Shaping a nanobody against a bacterial archease domain

A phenylalanine carried on a loop was the most distinctive residue of the site, offering an aromatic ring beside a helix lined with tyrosines and acidic side chains. This surface belonged to the target, a bacterial archease domain-containing protein, and the binder was a nanobody of 115 residues. The structures and binding effects described here, however plausible, were computed rather than measured.

The target sequence was: MPTLPHWQHFPHQADMGVRGHGETQAQAFEQAALAMTAVVTDPAGIEPREVIEIHCEAPETEILLYDFLNALVYEMAVGKRLFSRFEVRIEGEKLSATAWGEPVDVARHQPAVEVKGATFTQLQVARQPDGQWMAQCVLDI

The starting nanobody sequence was: EVQLVESGGGLVQTGDSLRLSCAASGSTSDIFEYAWFRQAPGKQRELVARVTKDDEIDYADFAKVRFTISRDTAKQTVYLQMSSLRPEDTAVYYCAVREKNQRYWGQGTQVTVSS

The two are predicted to dock like this:
């Protein structure tokens, strides 16, 4: 099993699931966000030129993930941006994150879909038997 | 910022109905989601129902048949109609909204269902 942070997609009916893995909850969240970007376009094609800050507070870790991914969805929709690099910090019931990206360039990025939101379907944050954290949910696309 | 005021909780008996209300004020033009959560003693807070700006509705499995979420956009108010209440529905019920990239919580309203 790789010990490095990584992400994957998983199918769920007509929608797409995103899953992140890392040594910490924060790293798993970062990878889940990368998985979400990868549904839209190749993250490698997004220049990390501009930065936004995200702050979330919720009583449960799964709700922090849900709110974090939906904050990114909001920023993509309203700001017309895509993000390819994330730094997440989780302290108790609070999450702070930095996301780097750039305005959408339709010709260069060729977005495949617009993510409508992260959902409560298959929403989970859990420590795996190997000690790594996993963070996942299904997206509405 | 958004301020949330819940009302409608109380003590009821098994089989009764109850309607919770939550009025949102402040910066409400960018609310993407209204939701109800609940927290029973010793348990984690859990989703009951949510409704989005585009009127997409989701319910937790326990709520699908007995609870109805609705909203009044003119009043910026979300409701939870609960019917056929049972003792396991006893909890503090919280109104929550997502406005822009933040979530706001009400202080909660107690619902107690006795036999």
């Amino acid at each position: 099993m790789p010990t490095l942070p990584h992400w994957q997609h998983f199918p769920h009916q007509a929608d797409m699931g995103v899953r992140g893995h890392g040594e910490t909850q924060a790293q798993a969240f970062e990878q889940a966000a990368l998985a979400m970007t990868a549904v839209v376009t190749d993250p490698a094609g997004i220049e990390p030129r501009e930065v936004i800050e995200i702050h979330c507070e919720a009583p449960e870790t799964e709700i922090l993930l849900y709110d974090f991914l939906n904050a990114l969805v909001y920023e993509m929709a309203v700001g017309k941006r895509l993000f390819s690099r994330f730094e997440v910090r989780i302290e108790g019931e609070k999450l702070s994150a930095t996301a780097w990206g750039e305005p959408v360039d339709v010709a260069r990025h060729q977005p495949a879909v617009e993510v409508k939101g992260a959902t409560f379907t298959q929403l989970q944050v859990a420590r795996q038997p190997d000690g790594q954290w996993m963070a996942q949910c299904v997206l509405d696309i | 910022e958004v301020q949330l005021v819940e009302s409608g909780g109380g003590l009821v008996q098994t089989g009764d109905s109850l309607r919770l209300s939550c009025a949102a004020s402040g910066s409400t033009s960018d609310i993407f989601e209204y939701a109800w959560f609940r927290q029973a003693p010793g348990k984690q807070r859990e989703l009951v129902a949510r409704v989005t700006k585009d009127d997409e509705i989701d319910y937790a499995d326990f709520a699908k048949v007995r609870f109805t979420i609705s909203r009044d956009t003119a009043k910026q108010t979300v409701y939870l109609q609960m019917s056929s209440l049972r003792p396991e529905d006893t909890a503090v019920y919280y109104c929550a909204v997502r406005e822009k990239n933040q979530r706001y919580w009400g202080q909660g309203t107690q619902v107690t269902v006795s036999s």

Residues are numbered sequentially along each chain, not by an antibody convention. In the starting model, the binder's framework residues Phe37 and Leu47 lay against that phenylalanine, target Phe120, while its first and third binding loops, CDR1 and CDR3, met the target helix between Tyr66 and Glu75. Each step altered the best design so far, called the template.

The first step changed binder Asp30 to Thr in CDR1, and with this in place the binder was predicted to underperform the template. Asp30 had made no steady contact with the target, and the variant could not be placed reliably, so the contacts did not explain the loss. Asp30 was kept.

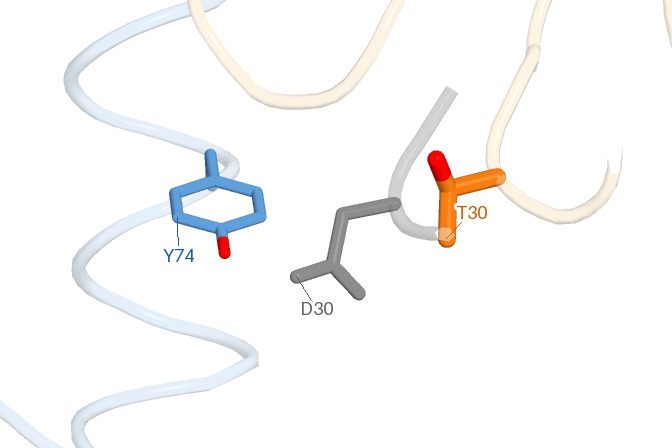
Binder Asp30 to Thr near target Tyr74, with the old side chain in gray, the new one in orange and target residues in blue. Here and below, any dashes link polar atoms that lie close in one sampled model; the text goes by what most predictions agree on, which may be fewer bonds.

The next variant combined binder Glu33 to Trp in CDR1 with Arg50 to Met in CDR2, and its predicted affinity fell far below the template's. Glu33 had rested against target Tyr66 and hydrogen-bonded to it, while Arg50 had only grazed target Tyr66 and Phe120. No dependable model of the new complex emerged. A bulky indole may have fitted poorly where a carboxylate had met the tyrosine hydroxyl, but the effects of the two changes could not be separated. Both were dropped.

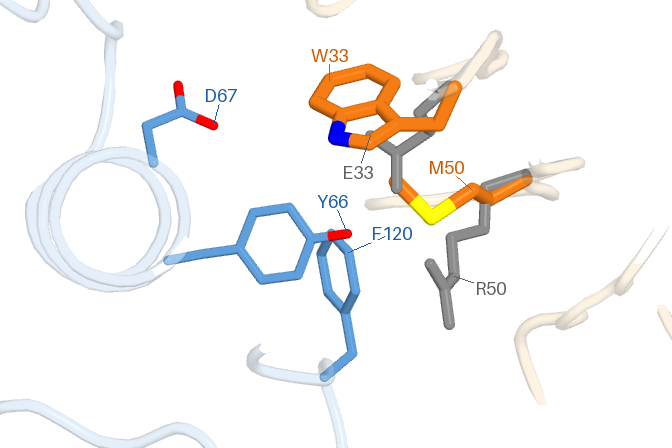
Binder Glu33 to Trp and Arg50 to Met, laid onto the earlier design's pose, with target Tyr66, Asp67 and Phe120.

With Glu99 to Val in CDR3, the binder likely ranked below the template. Glu99 had no consistent partner on the target, and the variant's position was uncertain. A β-branched valine might have altered the shape of the loop, although the contacts offered no explanation. The template stayed as it was.

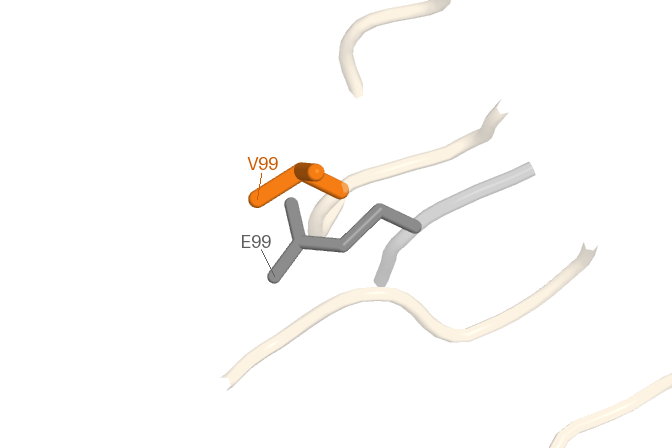
Binder Glu99 to Val, with no target residue close enough to be drawn.

Changing the neighbouring binder residue, Arg98 to Tyr, gave a weaker predicted binder than the template. The arginine had formed a salt bridge with target Asp67, hydrogen-bonded to the backbone of Asp67 and Asn70, and leaned on Asn70. The variant found no convincing arrangement on the target. A neutral tyrosine could not have kept the salt bridge, and its large, rigid ring may have been hard to accommodate against the helix. Arg98 remained.

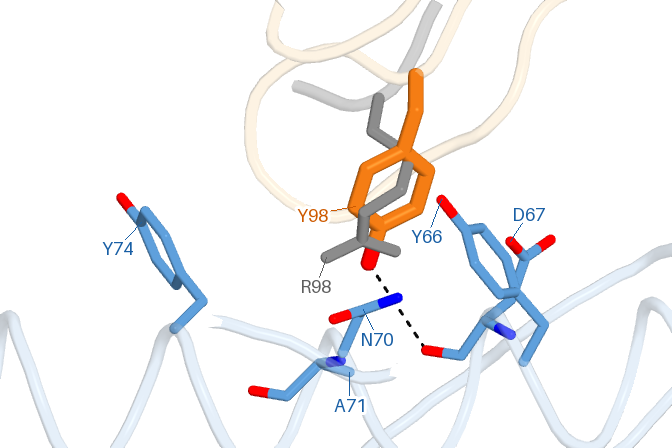
Binder Arg98 to Tyr beside target Tyr66, Asp67, Asn70, Ala71 and Tyr74.

The binder bearing Glu56 to Asp in CDR2 was predicted to stick to the target better than the template. Glu56 had sat close to target Asp140, an unfavourable pairing of negative charges, and Asp56 did the same. A side chain shorter by one methylene may have eased the repulsion, though the contacts showed no clear difference. Asp56 entered the template.

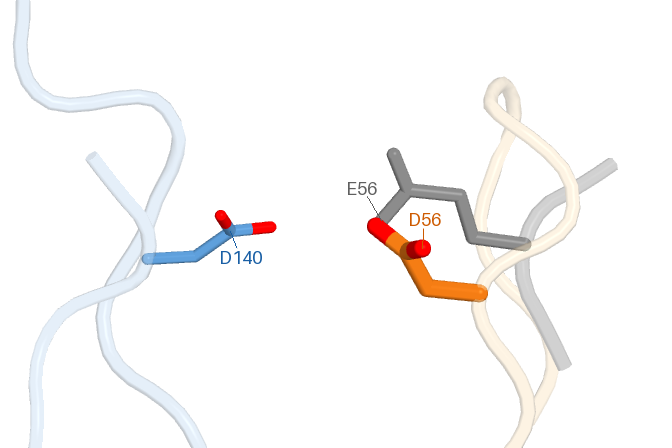
Binder Glu56 to Asp near target Asp140.

Binder Asp58 to Glu, also in CDR2, was computed to enhance affinity. The aspartate had scarcely reached target Phe120 and Thr121. The glutamate hydrogen-bonded to the backbone of both and lay against Phe120, and elsewhere binder Arg50 gained a hydrogen bond to target Tyr66. Because the charge was unchanged, the benefit probably came from reach, with the extra methylene bringing the carboxylate up to the backbone amides of the target loop. Glu58 was carried forward.

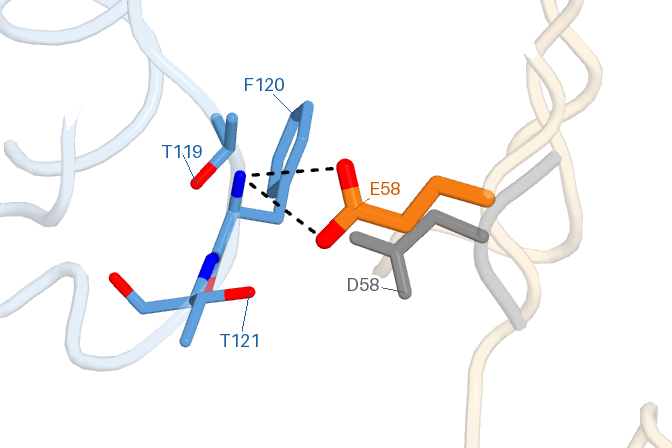
Binder Asp58 to Glu beside target Thr119, Phe120 and Thr121.

With Asp56 to Arg in place, the binder was predicted to outperform the template by a wide margin. Where the aspartate had faced a like charge, the arginine formed a salt bridge with target Asp140. It also packed against Asp140 and target Lys116 and hydrogen-bonded to the Lys116 backbone. Shortening the acid had perhaps only softened the repulsion, whereas reversing the charge appeared to turn it into an attraction. Arg56 joined Glu58 in the template.

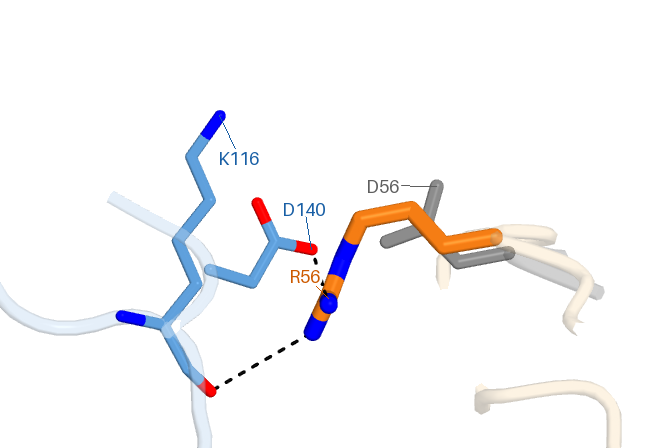
Binder Asp56 to Arg with target Lys116 and Asp140.

The next variant carried binder Lys100 to Arg in CDR3, and its modelled affinity decreased sharply relative to the template. Like the lysine, the arginine lay against target Tyr74, and it added a salt bridge with target Glu75. However, binder Asn101 lost its hydrogen bond to Glu75 and its packing against target Ala71 and Tyr74. The broad guanidinium group seemed to have displaced its neighbour from the helix, which suggested that a new salt bridge could cost more than it supplied. The change was discarded.

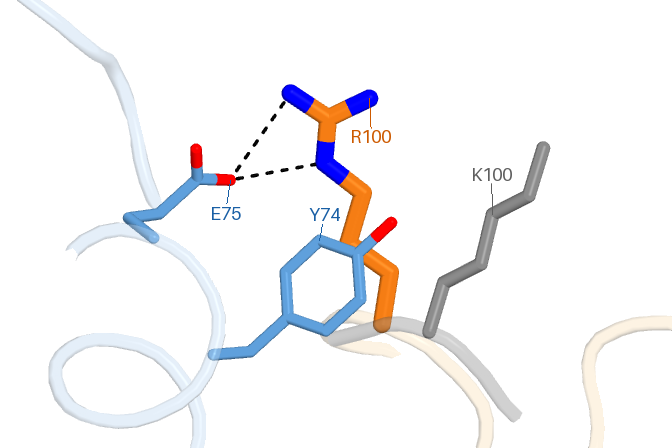
Binder Lys100 to Arg with target Tyr74 and Glu75.

With Arg98 to Met, the binder likely ranked alongside the template. By this stage the modelled Arg98 only rested against target Asn70, without its earlier salt bridge and hydrogen bonds, and the methionine merely brushed target Asp67 and Asn70. The positive charge therefore appeared dispensable in this template. Tyrosine may have fared worse because of its bulk, or because it had replaced an arginine that was then more engaged. With no gain from methionine, Arg98 stayed.

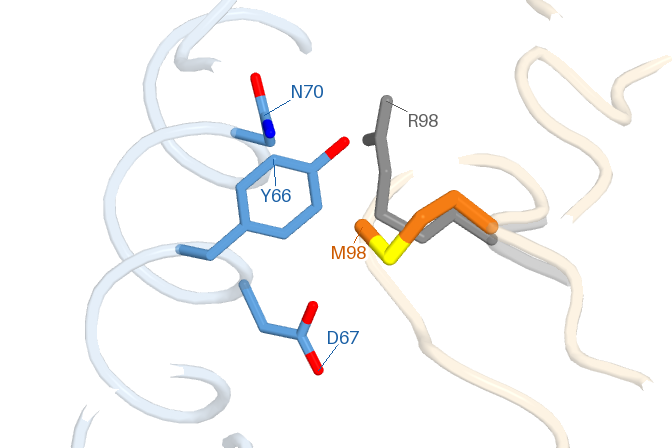
Binder Arg98 to Met near target Tyr66, Asp67 and Asn70.

The binder with both Arg56 to Tyr and Glu58 to Ile was a far weaker candidate than the template in the predictions. Arg56 had paired with target Asp140 and contacted Lys116. Glu58 had packed against target Thr119 and Phe120 and hydrogen-bonded to the backbone of Phe120 and Thr121, as well as to the Thr121 side chain. The variant could not be positioned with confidence. Tyrosine lacks the positive charge and the isoleucine side chain cannot form hydrogen bonds, so CDR2 had plausibly lost its polar grip, though neither change could be blamed alone. Neither was kept.

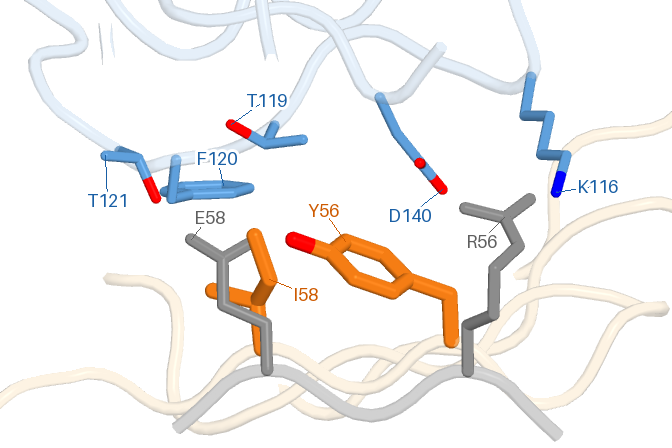
Binder Arg56 to Tyr and Glu58 to Ile with target Lys116, Thr119, Phe120, Thr121 and Asp140.

The binder bearing Phe32 to Gln in CDR1 and Lys100 to Gly in CDR3 was expected to hold the target better than the template. Both old side chains had pressed against target Tyr74. Gln32 continued to do so, Gly100 made only glancing contact, and binder Asp30 now lay against Tyr74 and hydrogen-bonded to it. Less bulk around the tyrosine may have let CDR1 settle closer, a reading consistent with the poor result for arginine at position 100. The credit belonged to the pair, and both changes passed into the template.

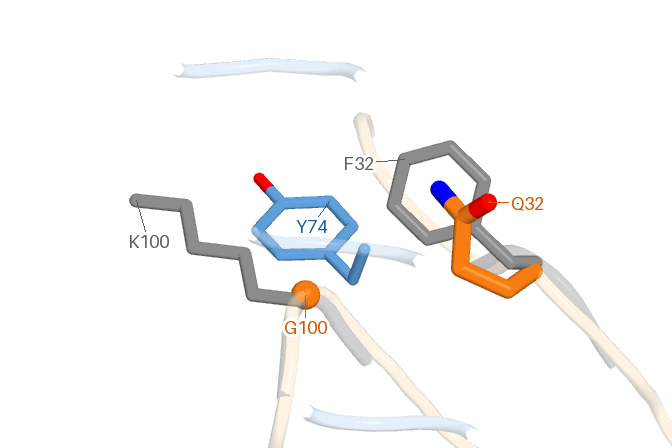
Binder Phe32 to Gln and Lys100 to Gly around target Tyr74.

Binder Arg103 to Gly in CDR3 was computed to lower affinity greatly. Arg103 had lain against target Asp67 and formed a salt bridge with it, and without this side chain no reliable bound arrangement was found. With binder Arg98 no longer paired to Asp67, the change probably left that acid without a countercharge. Glycine may also have loosened the loop. Arg103 was retained.

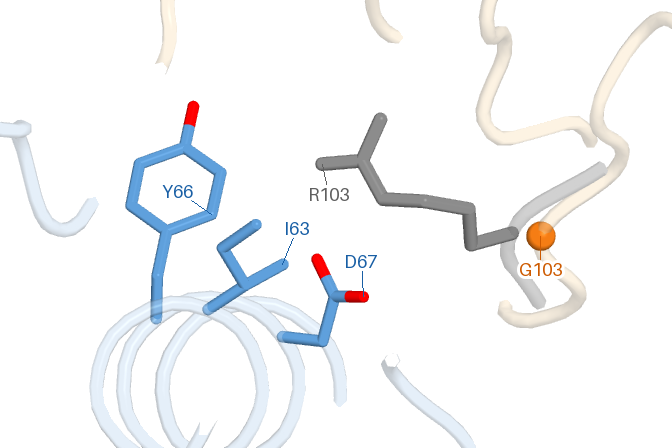
Binder Arg103 to Gly, laid onto the earlier design's pose, with target Ile63, Tyr66 and Asp67.

With Asn101 to Met in place in CDR3, the binder matched the template in predicted binding. The asparagine had packed against target Ala71 and Tyr74 and hydrogen-bonded to Glu75. The methionine gave up the hydrogen bond but lay against each of these residues. Covering this part of the helix may thus have mattered more than the particular bond, in keeping with the earlier loss when Asn101 gave up its packing as well. The template kept Asn101.

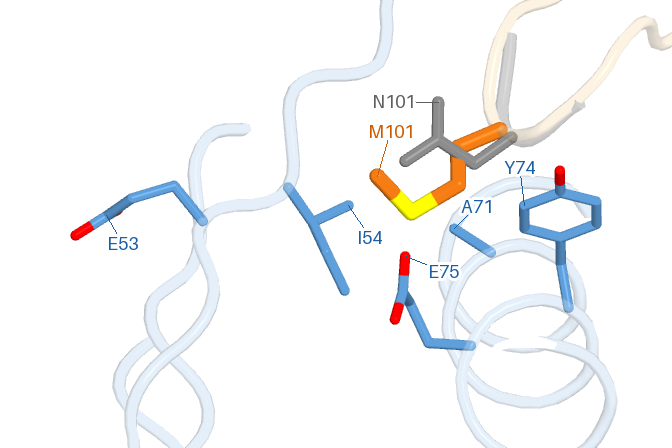
Binder Asn101 to Met with target Ala71, Tyr74 and Glu75, along with Glu53 and Ile54.

Another variant combined binder Glu33 to Gly with Arg103 to Ile, and its predicted affinity dropped far below the template's. The changes removed the side chain that hydrogen-bonded to target Tyr66 and the one that formed a salt bridge with target Asp67, and the resulting complex was too uncertain to interpret. The loss agreed with a need for positive charge at position 103. The share due to Glu33 remained unknown, since it had not been changed alone. Both changes were rejected.

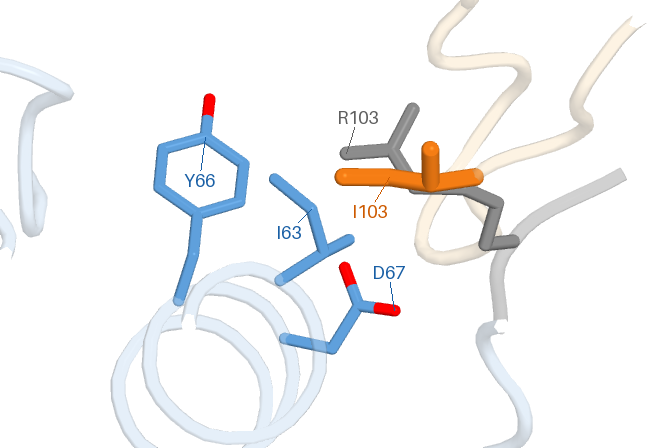
Binder Arg103 to Ile near target Ile63, Tyr66 and Asp67.

With Arg98 to His, the binder was expected to rank level with the template. In place of the arginine's contact with target Asn70, the histidine packed against target Tyr66 and Asp67 and hydrogen-bonded to Asp67. These new contacts brought no evident advantage. As with methionine, the position appeared fairly tolerant in the improved interface, and Arg98 was left in place.

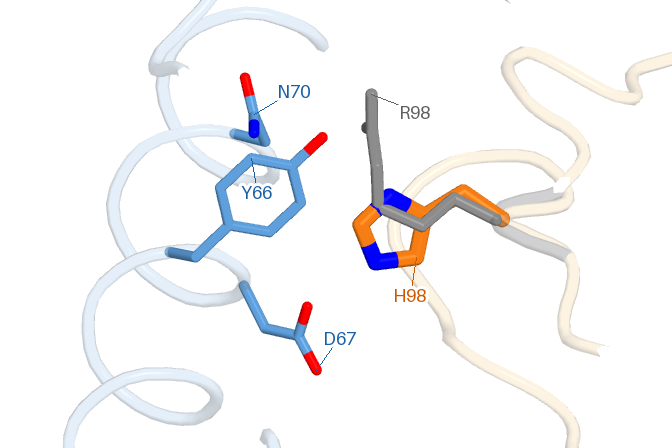
Binder Arg98 to His with target Tyr66, Asp67 and Asn70.

The best design overall was the template established in the eleventh step. It differed from the starting nanobody by Phe32 to Gln, Glu56 to Arg, Asp58 to Glu and Lys100 to Gly. It was predicted to bind far better than the start, and its interface was modelled with confidence.

Its sequence was: EVQLVESGGGLVQTGDSLRLSCAASGSTSDIQEYAWFRQAPGKQRELVARVTKDDRIEYADFAKVRFTISRDTAKQTVYLQMSSLRPEDTAVYYCAVREGNQRYWGQGTQVTVSS

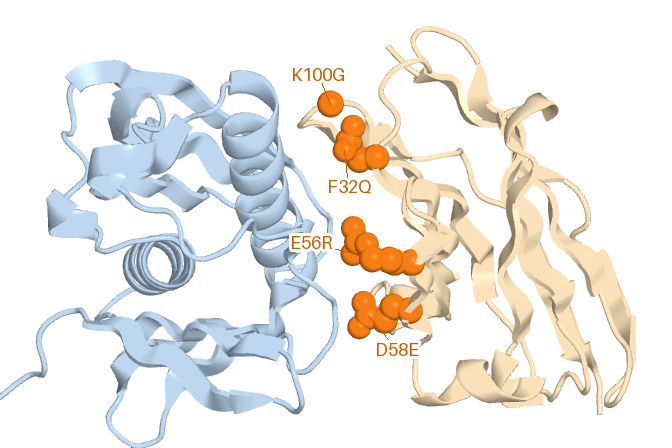
The whole final complex, with the target in pale blue, the binder in pale orange and the side chains that differ from the start as orange spheres.

Taken together, the predictions favoured a binder that answered the target's acids with well-placed positive charges, namely arginine at position 56 for target Asp140 and arginine at 103 for target Asp67. At binder position 58 they favoured glutamate, an acid long enough to reach the backbone of target Phe120 and Thr121. Around target Tyr74 they preferred glutamine at 32 together with glycine at 100, with binder Asp30 retained and a side chain at 101, either asparagine or methionine, that could lie on the helix. Binder Glu33 and Arg50 supplied hydrogen bonds to target Tyr66. The framework, never varied, set Phe37, Leu47 and Trp105 against the nonpolar surface of target Pro59, Ile63 and Phe120, and Gln44 and Arg45 against target Glu60.

The predictions disfavoured an acid at binder position 56, arginine at 100 and removal of Arg103, as well as the paired replacement of the charged residues at 33 and 50, or at 56 and 58, with more hydrophobic ones. In the starting design they also disfavoured threonine at 30, valine at 99 and tyrosine at 98, although position 98 later accepted methionine or histidine with little change in predicted binding.